The target was the pirin-like protein YhaK.

Target sequence: MITTRTARQCGQADYGWLQARYTFSFGHYFDPKLLGYASLRVLNQEVLAPGAAFQPRTYPKVDILNVILDGEAEYRDSEGNHVQASAGEALLLSTQPGVSYSEHNLSKDKPLTRMQLWLDACPQRENPLIQKLALNMGKQQLIASPEGAMGSLQLRQQVWLHHIVLDKGESANFQLHGPRAYLQSIHGKFHALTHHEEKAALTCGDGAFIRDEANITLVADSPLRALLIDLPV

Starting minibinder sequence: QSEEEEDPAIQAELYIDLNLLHYQLIDQGAANDKDLTKKIQKFYKKLAEGKLTEEDLDEFVEESGVDFDDDMLERMKRMLRKANR

Structure prediction before any mutation:
């Protein structure tokens, strides 16, 4: 079953220094029916003005994954780590109590645009606090997984995150680890097909809930960049 | 410090602090408590109206029985003091 979540249905914020679209309840946007989807708690697209920053904050156990879409970000933690990520990179914060993190757009003249996910995390002490990955911009890439398979970012949750780049008319097929996923268009139009004959069309910034499906096919209706978030638990 | 010059920055930070407070309820299995859920909803309204206080937060923490991160609570209280100046 495919249930669309259009960009227009998402929460919106504009604080001047920060513009945001919230897929689930976040910031001032609160809908008690939209607190997340399985282990996915946050899926935000945000624009930080030049010189803007999120101040240092302690987080509970959560994996915070950032896909840099445009510009450059610097992530800092209270352990003394400073790590930059630019467009075409993904950066994972494996947060834990007692460690604070901040996010900075250090550019004086260019905005930072990034997608951010929060994923529930099991306690683990062996994961690096900060991990970074270069996106290969190929048809599909596993960019995050529980075990770090194929050089992906290692999560503290049973989640498989795919980054997808298709030309018009190309397709990609995914065998899910369980009955559910979330689809997110970053750019472009596509339709999703299920084994149960269900079809959904999505455009730029739209997403969809996938339920009770073991397999899904994406077909690009224009040049497409998307995320598929495989959420078995 | 002018309220007008800091309001959007302070408001955005306080909403995120409130989001994390709510996340800790979910993480500790308290999210199905109807009274706690209603109090969190009221906090979003009070914050939008500039009426959320440190006392509101202290009462909620005591009533919830949830083990919130102390550093998060102290950060939120500092931001509430700035907002209520």
């Amino acid at each position: 079953m495919i249930t669309t979540r259009t960009a227009r249905q998402c929460g919106q914020a504009d604080y001047g220094w920060l513009q945001a679209r919230y897929t689930f309840s976040f910031g001032h946007y609160f809908d008690p029916k939209l607190l997340g989807y399985a282990s996915l708690r946050v899926l935000n697209q945000e624009v930080l003005a030049p010189g803007a920053a999120f101040q240092p904050r302690t987080y509970p156990k959560v994996d915070i994954l950032n896909v840099i879409l445009d510009g450059e970000a610097e992530y800092r933690d209270s352990e003394g780590n400073h790590v930059q990520a630019s467009a075409g990179e993904a950066l994972l914060l494996s947060t834990q109590p007692g460690v604070s993190y901040s996010e900075h757009n250090l550019s004086k003249d260019k905005p930072l645009t990034r997608m951010q996910l929060w994923l529930d995390a099991c306690p683990q002490r062996e994961n690096p606090l900060i991990q970074k990955l270069a996106l290969n911009m190929g048809k599909q890439q596993l960019i995050a997984s529980p075990e770090g398979a194929m050089g992906s970012l290692q999560l503290r949750q049973q989640v498989w995150l795919h980054h997808i780049v298709l030309d018009k008319g190309e397709s990609a097929n995914f065998q899910l680890h369980g009955p559910r996923a979330y689809l997110q268009s970053i750019h472009g139009k596509f339709h999703a097909l299920t084994h149960h004959e269900e079809k959904a069309a999505l455009t730029c910034g739209d997403g969809a809930f996938i339920r009770d499906e073991a397999n899904i096919t994406l077909v690009a209706d224009s040049p497409l960049r998307a995320l598929l978030i495989d959420l078995p638990v | 410090q002018s309220e007008e010059e800091e309001d959007p920055a302070i408001q955005a930070e306080l909403y995120i602090d409130l989001n994390l407070l709510h996340y800790q309820l979910i993480d500790q299995g308290a999210a199905n408590d109807k009274d706690l859920t209603k109090k969190i909803q009221k906090f979003y309204k009070k914050l939008a109206e500039g009426k959320l206080t440190e006392e509101d937060l202290d009462e909620f923490v005591e009533e919830s029985g949830v083990d919130f991160d102390d550093d998060m609570l102290e950060r939120m209280k500092r931001m509430l003091r700035k907002a209520n100046r």

All structures and binding changes described here came from computational prediction, not from laboratory measurement.

## Step 1: Arg75Glu

Arg75Glu, in the binder's fourth helix, made the modelled interaction stronger. Arg75 had hydrogen-bonded to the backbone of target Pro56, but lay against target Arg57, putting like charges together. Glu75 still touched Arg57, and it also packed against target Thr58 and hydrogen-bonded to its side chain and backbone. Binder Met72 gained contact with target Tyr59 and Pro60. Relief of the repulsion and the new hydrogen bonds probably both helped, and the edit entered the parent sequence.

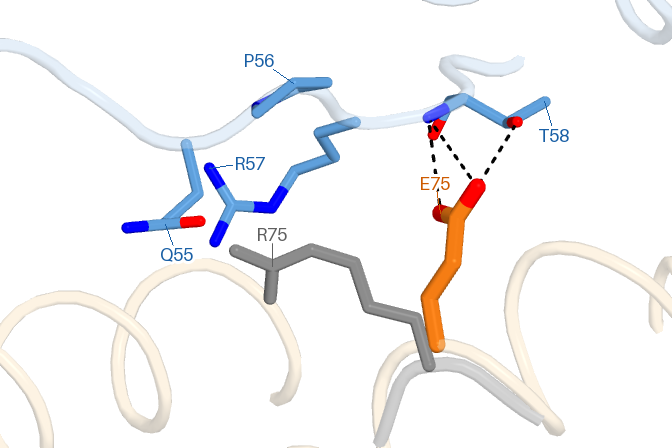
Arg75Glu beside target Pro56, Arg57 and Thr58, with the old side chain gray, the new one orange and target residues blue. Here and below, any dashes link polar atoms that lie close in one sampled model; the text follows the consensus of the predictions, so the two can differ.

## Step 2: Ala9Gly

Ala9Gly, in the first helix, left predicted binding about the same. Alanine's methyl group had rested on target Trp17, which glycine hardly reached. That small contact apparently contributed little, and the parent sequence kept Ala9.

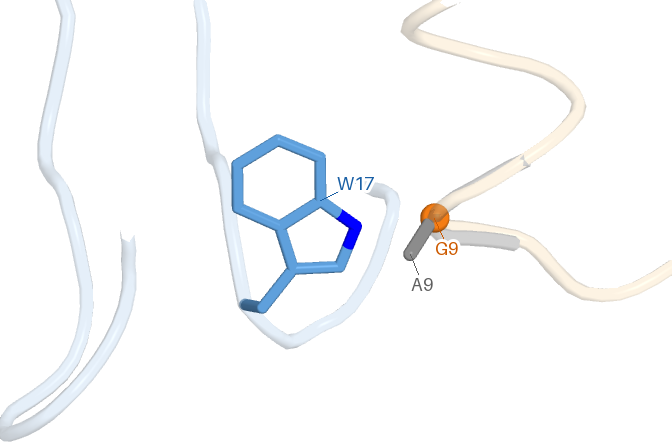
Ala9Gly next to target Trp17.

## Step 3: Tyr15Phe

The first-helix edit Tyr15Phe scored about level with the parent sequence. Both rings lay against Gly27 and His28 in a target loop, suggesting that the hydroxyl was dispensable. The edit was not carried forward.

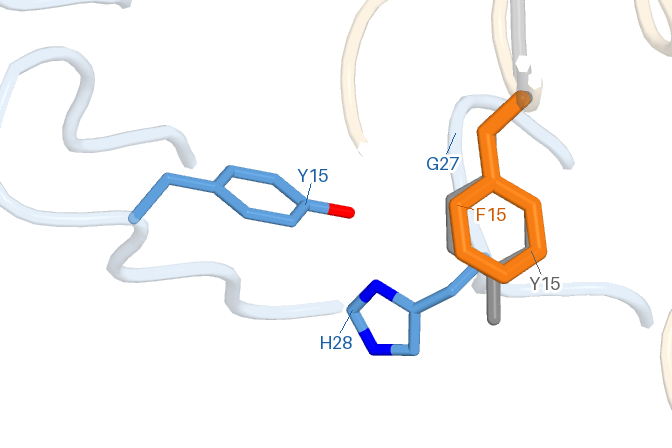
Binder edit Tyr15Phe with target Tyr15, Gly27 and His28.

## Step 4: Asp17Leu

Asp17Leu was predicted to diminish binding sharply. From the first helix, Asp17 had formed a salt bridge with target Arg57, whereas uncharged leucine only grazed it. Binder Glu13 also lost a backbone hydrogen bond with that arginine. New packing elsewhere did not compensate, probably because it could not replace the charge pairing. Asp17 stayed.

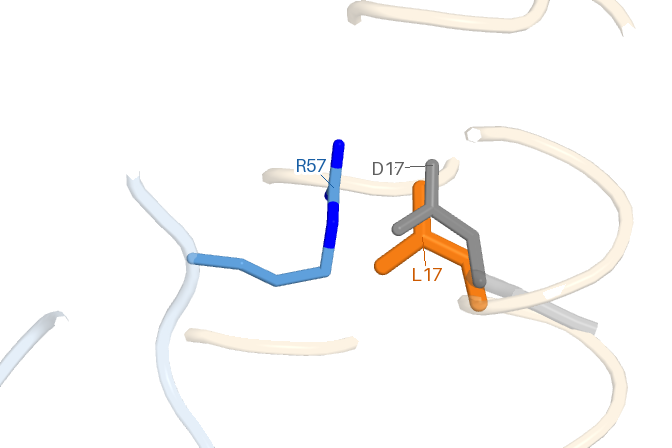
Asp17Leu beside target Arg57.

## Step 5: Ala12Glu + His22Leu

With Ala12Glu + His22Leu, both in the first helix, the modelled interaction got weaker. Glu12 kept alanine's contacts with target Tyr15 and Trp17, and Leu22 kept histidine's with target Phe30 and Leu35. However, binder Ala9 lost touch with target Trp17, and binder Glu13 with target Phe54. A longer, charged residue among these aromatic rings may have disturbed its neighbours, but the two edits could not be judged separately. Both were dropped.

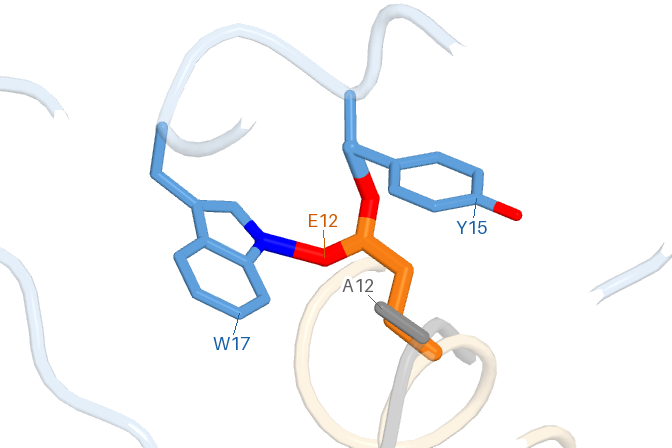
Ala12Glu against target Tyr15 and Trp17.

## Step 6: Ile16Asp

Ile16Asp scored far below the parent sequence. Ile16, midway along the first helix, had packed against target Phe26, Phe54 and Arg57. With aspartate, the model could not place the binder reliably, so there were no new contacts to interpret. A short, charged side chain was probably a poor substitute for a hydrophobic one between phenylalanines, even with an arginine nearby. Ile16 was retained.

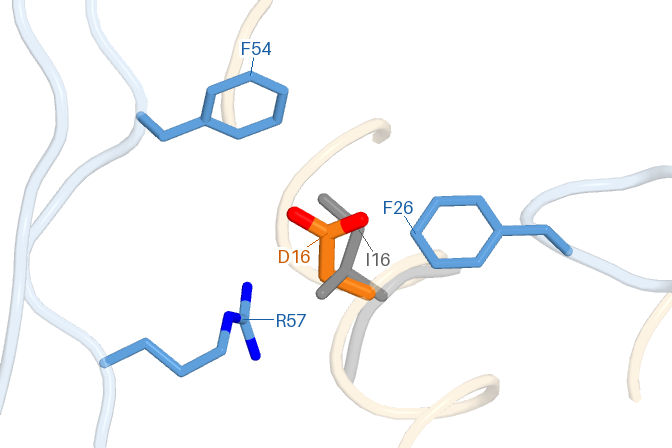
Ile16Asp at the site formed by target Phe26, Phe54 and Arg57.

## Step 7: Asp27Lys + Glu59Lys

Asp27Lys + Glu59Lys was predicted to boost binding. Neither original residue had made a lasting contact with the target. Lys27, on the first helix, now hydrogen-bonded to the backbone of target Lys61, while Lys59, on the third, still had no consistent partner. Lysine's long side chain can donate a hydrogen bond to a backbone carbonyl, which offered a plausible explanation. The pair also made the binder less negative, however, and neither edit was tested alone. Both joined the parent sequence.

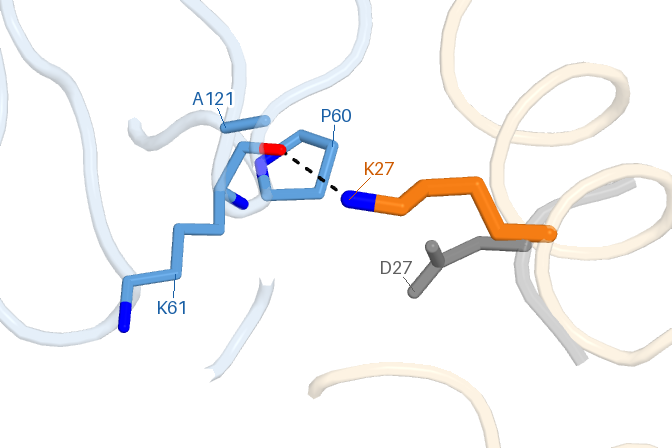
Asp27Lys near target Pro60, Lys61 and Ala121.

## Step 8: Lys27Tyr

Lys27Tyr was inferior by the score to the updated parent sequence. Tyrosine traded the hydrogen bond to the backbone of target Lys61 for one to the backbone of target Ala121. Binder Glu13 also lost contact with target Phe54, and binder Met72 with target Tyr59. Lysine's flexibility or charge seemed to suit this spot better than a rigid ring, so Lys27 remained.

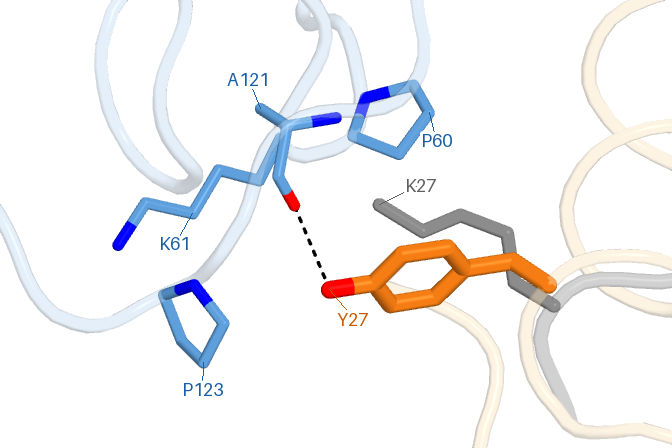
Lys27Tyr with target Lys61 and Ala121.

## Step 9: Ile16Tyr + Gln41Ala

Ile16Tyr + Gln41Ala was predicted to destabilize the complex greatly. Tyr16 still touched target Phe26 and Phe54. It left target Arg57, reached target Leu18, and hydrogen-bonded to target Tyr22 and Glu46. Meanwhile, binder Asn19 lost its hydrogen bond to the backbone of target Gly27. On the second helix, Ala41 gave up glutamine's contact with target Phe30.

The bulky tyrosine may have displaced the first helix, though the loss at position 41 could also have mattered. The added contacts brought no net benefit, and neither edit was kept.

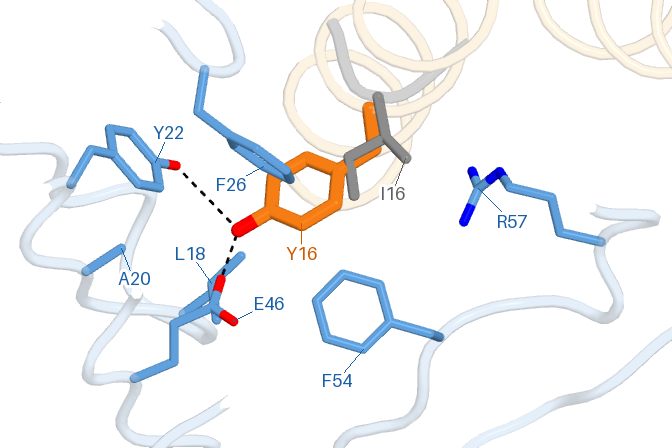
Ile16Tyr among target Leu18, Tyr22, Phe26, Glu46, Phe54 and Arg57.

## Step 10: Ala12Glu + Asn19Ser

The modelled interaction became much weaker with Ala12Glu + Asn19Ser. Glu12 added a hydrogen bond to target Trp17. Ser19, further along the first helix, preserved asparagine's packing on target Phe26 and its bond to the backbone of target Gly27. The losses lay elsewhere, as binder Pro8, Ala9 and Glu13 came away from target Tyr15, Trp17 and Phe54, respectively. This suggested poorer seating of the start of the helix, without establishing which edit was responsible. The parent sequence was unchanged.

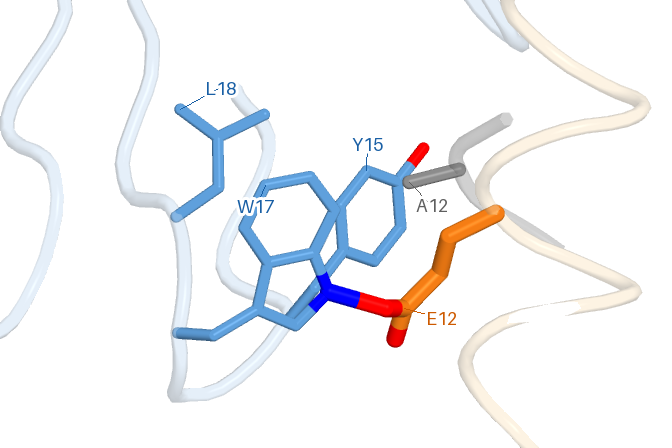
Ala12Glu with target Tyr15, Trp17 and Leu18.

## Step 11: Ala12Glu + His22Leu

Ala12Glu + His22Leu, now made on the parent sequence carrying Lys27 and Lys59, scored below it. Both edited residues kept their packing partners, as in step 5, but binder Pro8, Ala9 and Glu13 lost the same contacts as in step 10. The recurrence cast suspicion on the shared Glu12, although it did not isolate it. The pair was discarded.

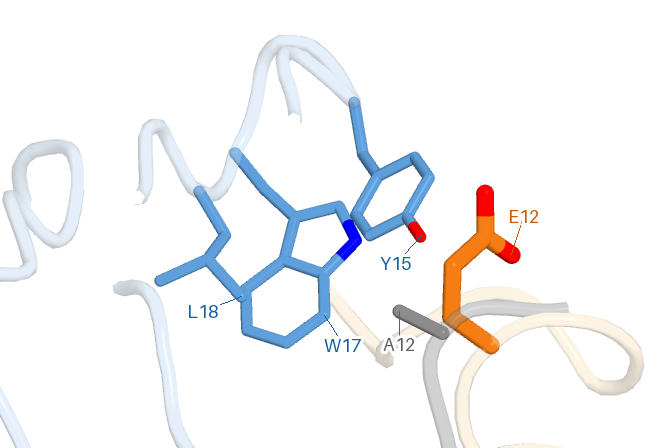
Ala12Glu near target Tyr15, Trp17 and Leu18.

## Step 12: Glu13Lys

Glu13Lys was far inferior by the score. Glu13, on the first helix, had formed a salt bridge with target Arg57, packed against target Phe54 and Gln55, and hydrogen-bonded to the Gln55 backbone. Lysine replaced these with a bond to the backbone of target Pro56 and brought a positive charge close to Arg57. Turning attraction into repulsion, the reverse of the charge change in step 1, probably explained much of the decline. Glu13 stayed.

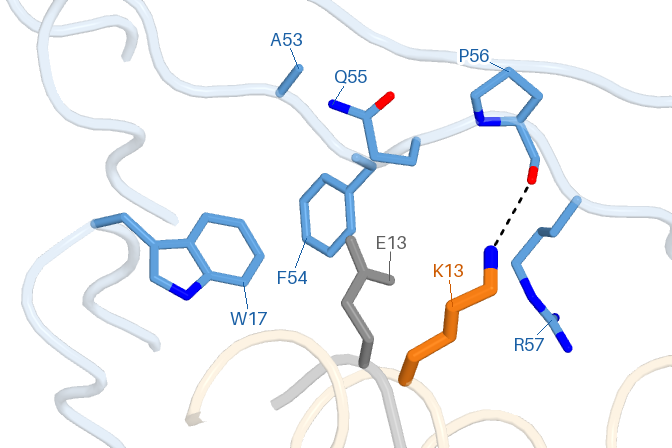
Glu13Lys beside target Phe54, Gln55, Pro56 and Arg57.

## Step 13: Ala12Glu + Lys77Arg

Ala12Glu + Lys77Arg was predicted to diminish binding substantially. Glu12 again hydrogen-bonded to target Trp17, while binder Pro8 lost target Tyr15, and binder Glu13 lost target Phe54 and its backbone bond with target Arg57. Position 77, in the fourth helix, made no persistent target contact as either lysine or arginine. That conservative swap left Glu12 the likelier cause, though an indirect effect of Arg77 remained possible. Neither edit was adopted.

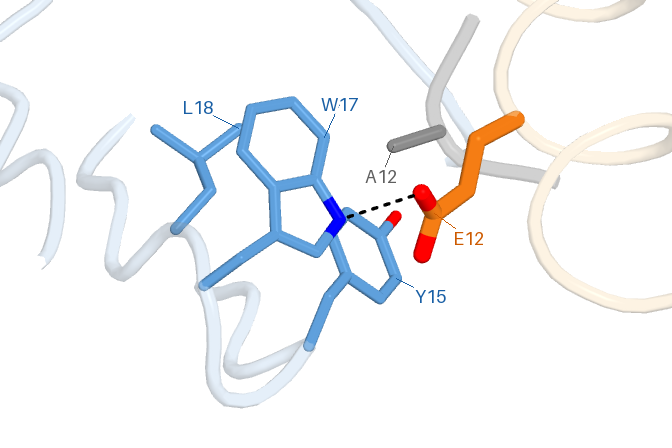
Ala12Glu alongside target Tyr15, Trp17 and Leu18.

## Step 14: Ala12Tyr + Asn19Asp

Ala12Tyr + Asn19Asp gave a weaker modelled interaction. Tyr12 extended alanine's contacts to target Leu18 and Phe54, and Asp19 retained those with target Phe26 and Gly27. Yet binder Ala9 lost target Trp17, and binder Glu13 lost both target Phe54 and its bond to the target Gln55 backbone. Like glutamate, tyrosine may have crowded its neighbours, although the new charge at position 19 could also have contributed. Both edits were set aside.

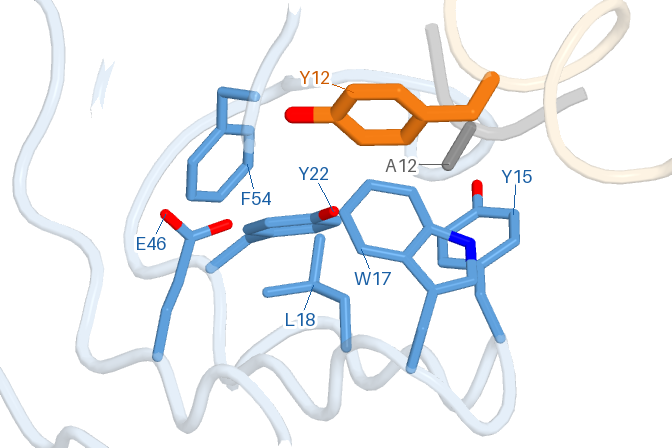
Ala12Tyr among target Tyr15, Trp17, Leu18 and Phe54.

## Step 15: Gln11Leu + Asp69Gln

Gln11Leu + Asp69Gln made little difference to predicted binding. Leu11, on the first helix, packed against target Tyr15, which glutamine had only brushed. In a binder loop, Asp69 had scarcely touched target Thr58 and Pro97, whereas Gln69 packed on target Pro60 and Pro97 and hydrogen-bonded to the backbone of target Tyr59. The contacts did not explain the lack of improvement, and the parent sequence stood.

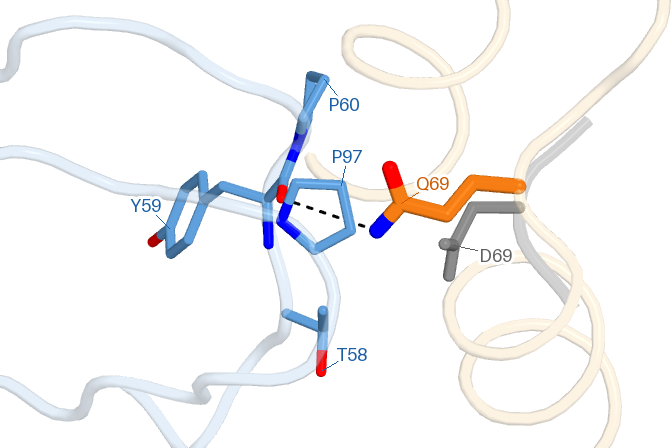
Asp69Gln near target Thr58, Tyr59, Pro60 and Pro97.

## Step 16: Glu75Tyr

Glu75Tyr was predicted to destabilize the complex markedly. Tyrosine lost glutamate's hydrogen bonds to target Thr58 and only skimmed target Gln55, Pro56 and Arg57. Binder Met72 also came away from Thr58. Together with step 1, this suggested that avoiding a positive charge was not enough, and that glutamate's acidic group made a contribution of its own. Glu75 was kept.

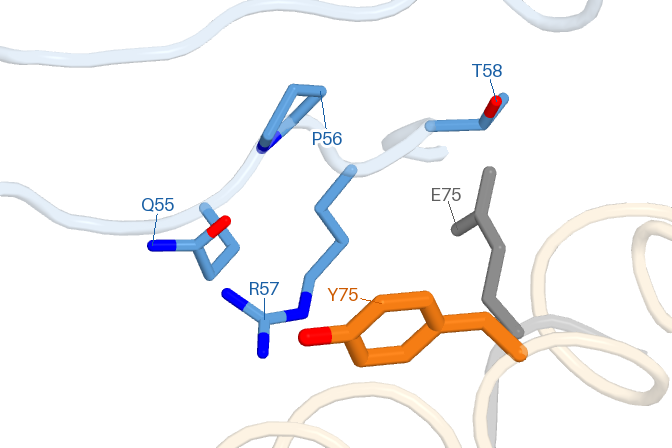
Glu75Tyr beside target Gln55, Pro56, Arg57 and Thr58.

## Step 17: Asn19Leu

Asn19Leu scored far below the parent sequence. Asn19 had packed against target Phe26 and hydrogen-bonded to the backbone of target Gly27, but leucine yielded no dependable binding geometry. Its side chain cannot form that bond, which may have left the target backbone without a partner. Serine and aspartate had preserved the bond in paired edits that also scored lower, so the bond alone did not guarantee a good result. Asn19 remained.

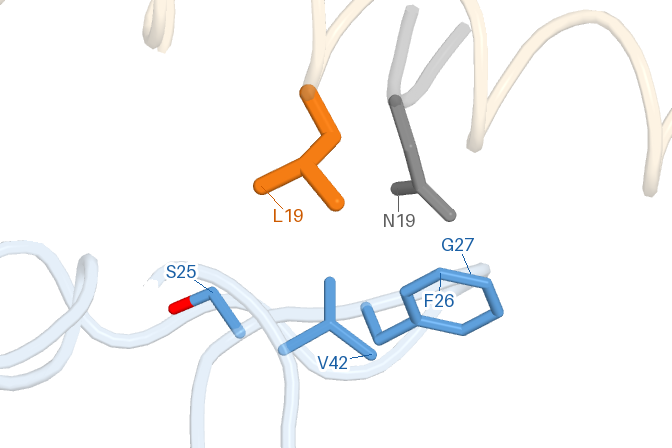
Asn19Leu next to target Phe26 and Gly27.

## The resulting design

The best design was the parent sequence established in step 7, carrying Arg75Glu + Asp27Lys + Glu59Lys. It scored far above the starting design, and its interface was predicted with confidence.

Final sequence: QSEEEEDPAIQAELYIDLNLLHYQLIKQGAANDKDLTKKIQKFYKKLAEGKLTEEDLDKFVEESGVDFDDDMLEEMKRMLRKANR

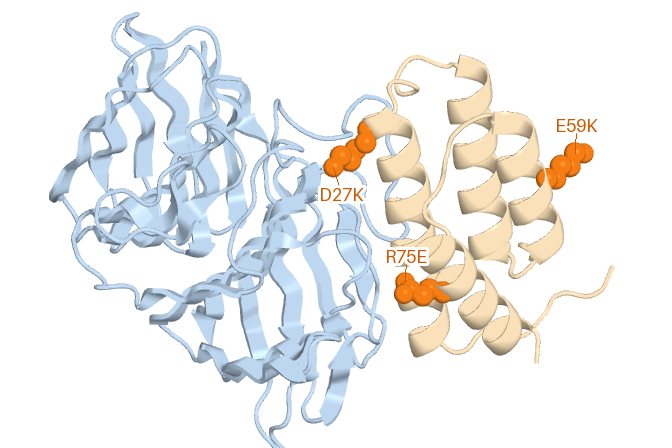
The whole final complex, with the target pale blue, the binder pale orange and the side chains that differ from the start as orange spheres.

## What the predictions favored

The predictions favored acidic binder residues around target Arg57: Glu13 and Asp17 for salt bridges, and Glu75 for hydrogen bonds to neighbouring Thr58. Positive charge at binder position 13 or 75, leucine at 17 and tyrosine at 75 were all disfavored.

Along the binder's first helix, they favored hydrophobic Ile16 between target Phe26 and Phe54, polar Asn19 at the target Gly27 backbone, and lysine over tyrosine at position 27, near target Lys61. Small Ala12 appeared to suit target Tyr15 and Trp17, although its replacements were only tested in pairs. Binder position 15 accepted either tyrosine or phenylalanine. Binder Leu20, Tyr23, Tyr44 and Met72 supplied further packing but were never varied.

The changes to avoid, by these predictions, were aspartate at binder position 16, leucine at 19, and probably larger side chains at 12 and 16, whose extra contacts came with losses among their neighbours.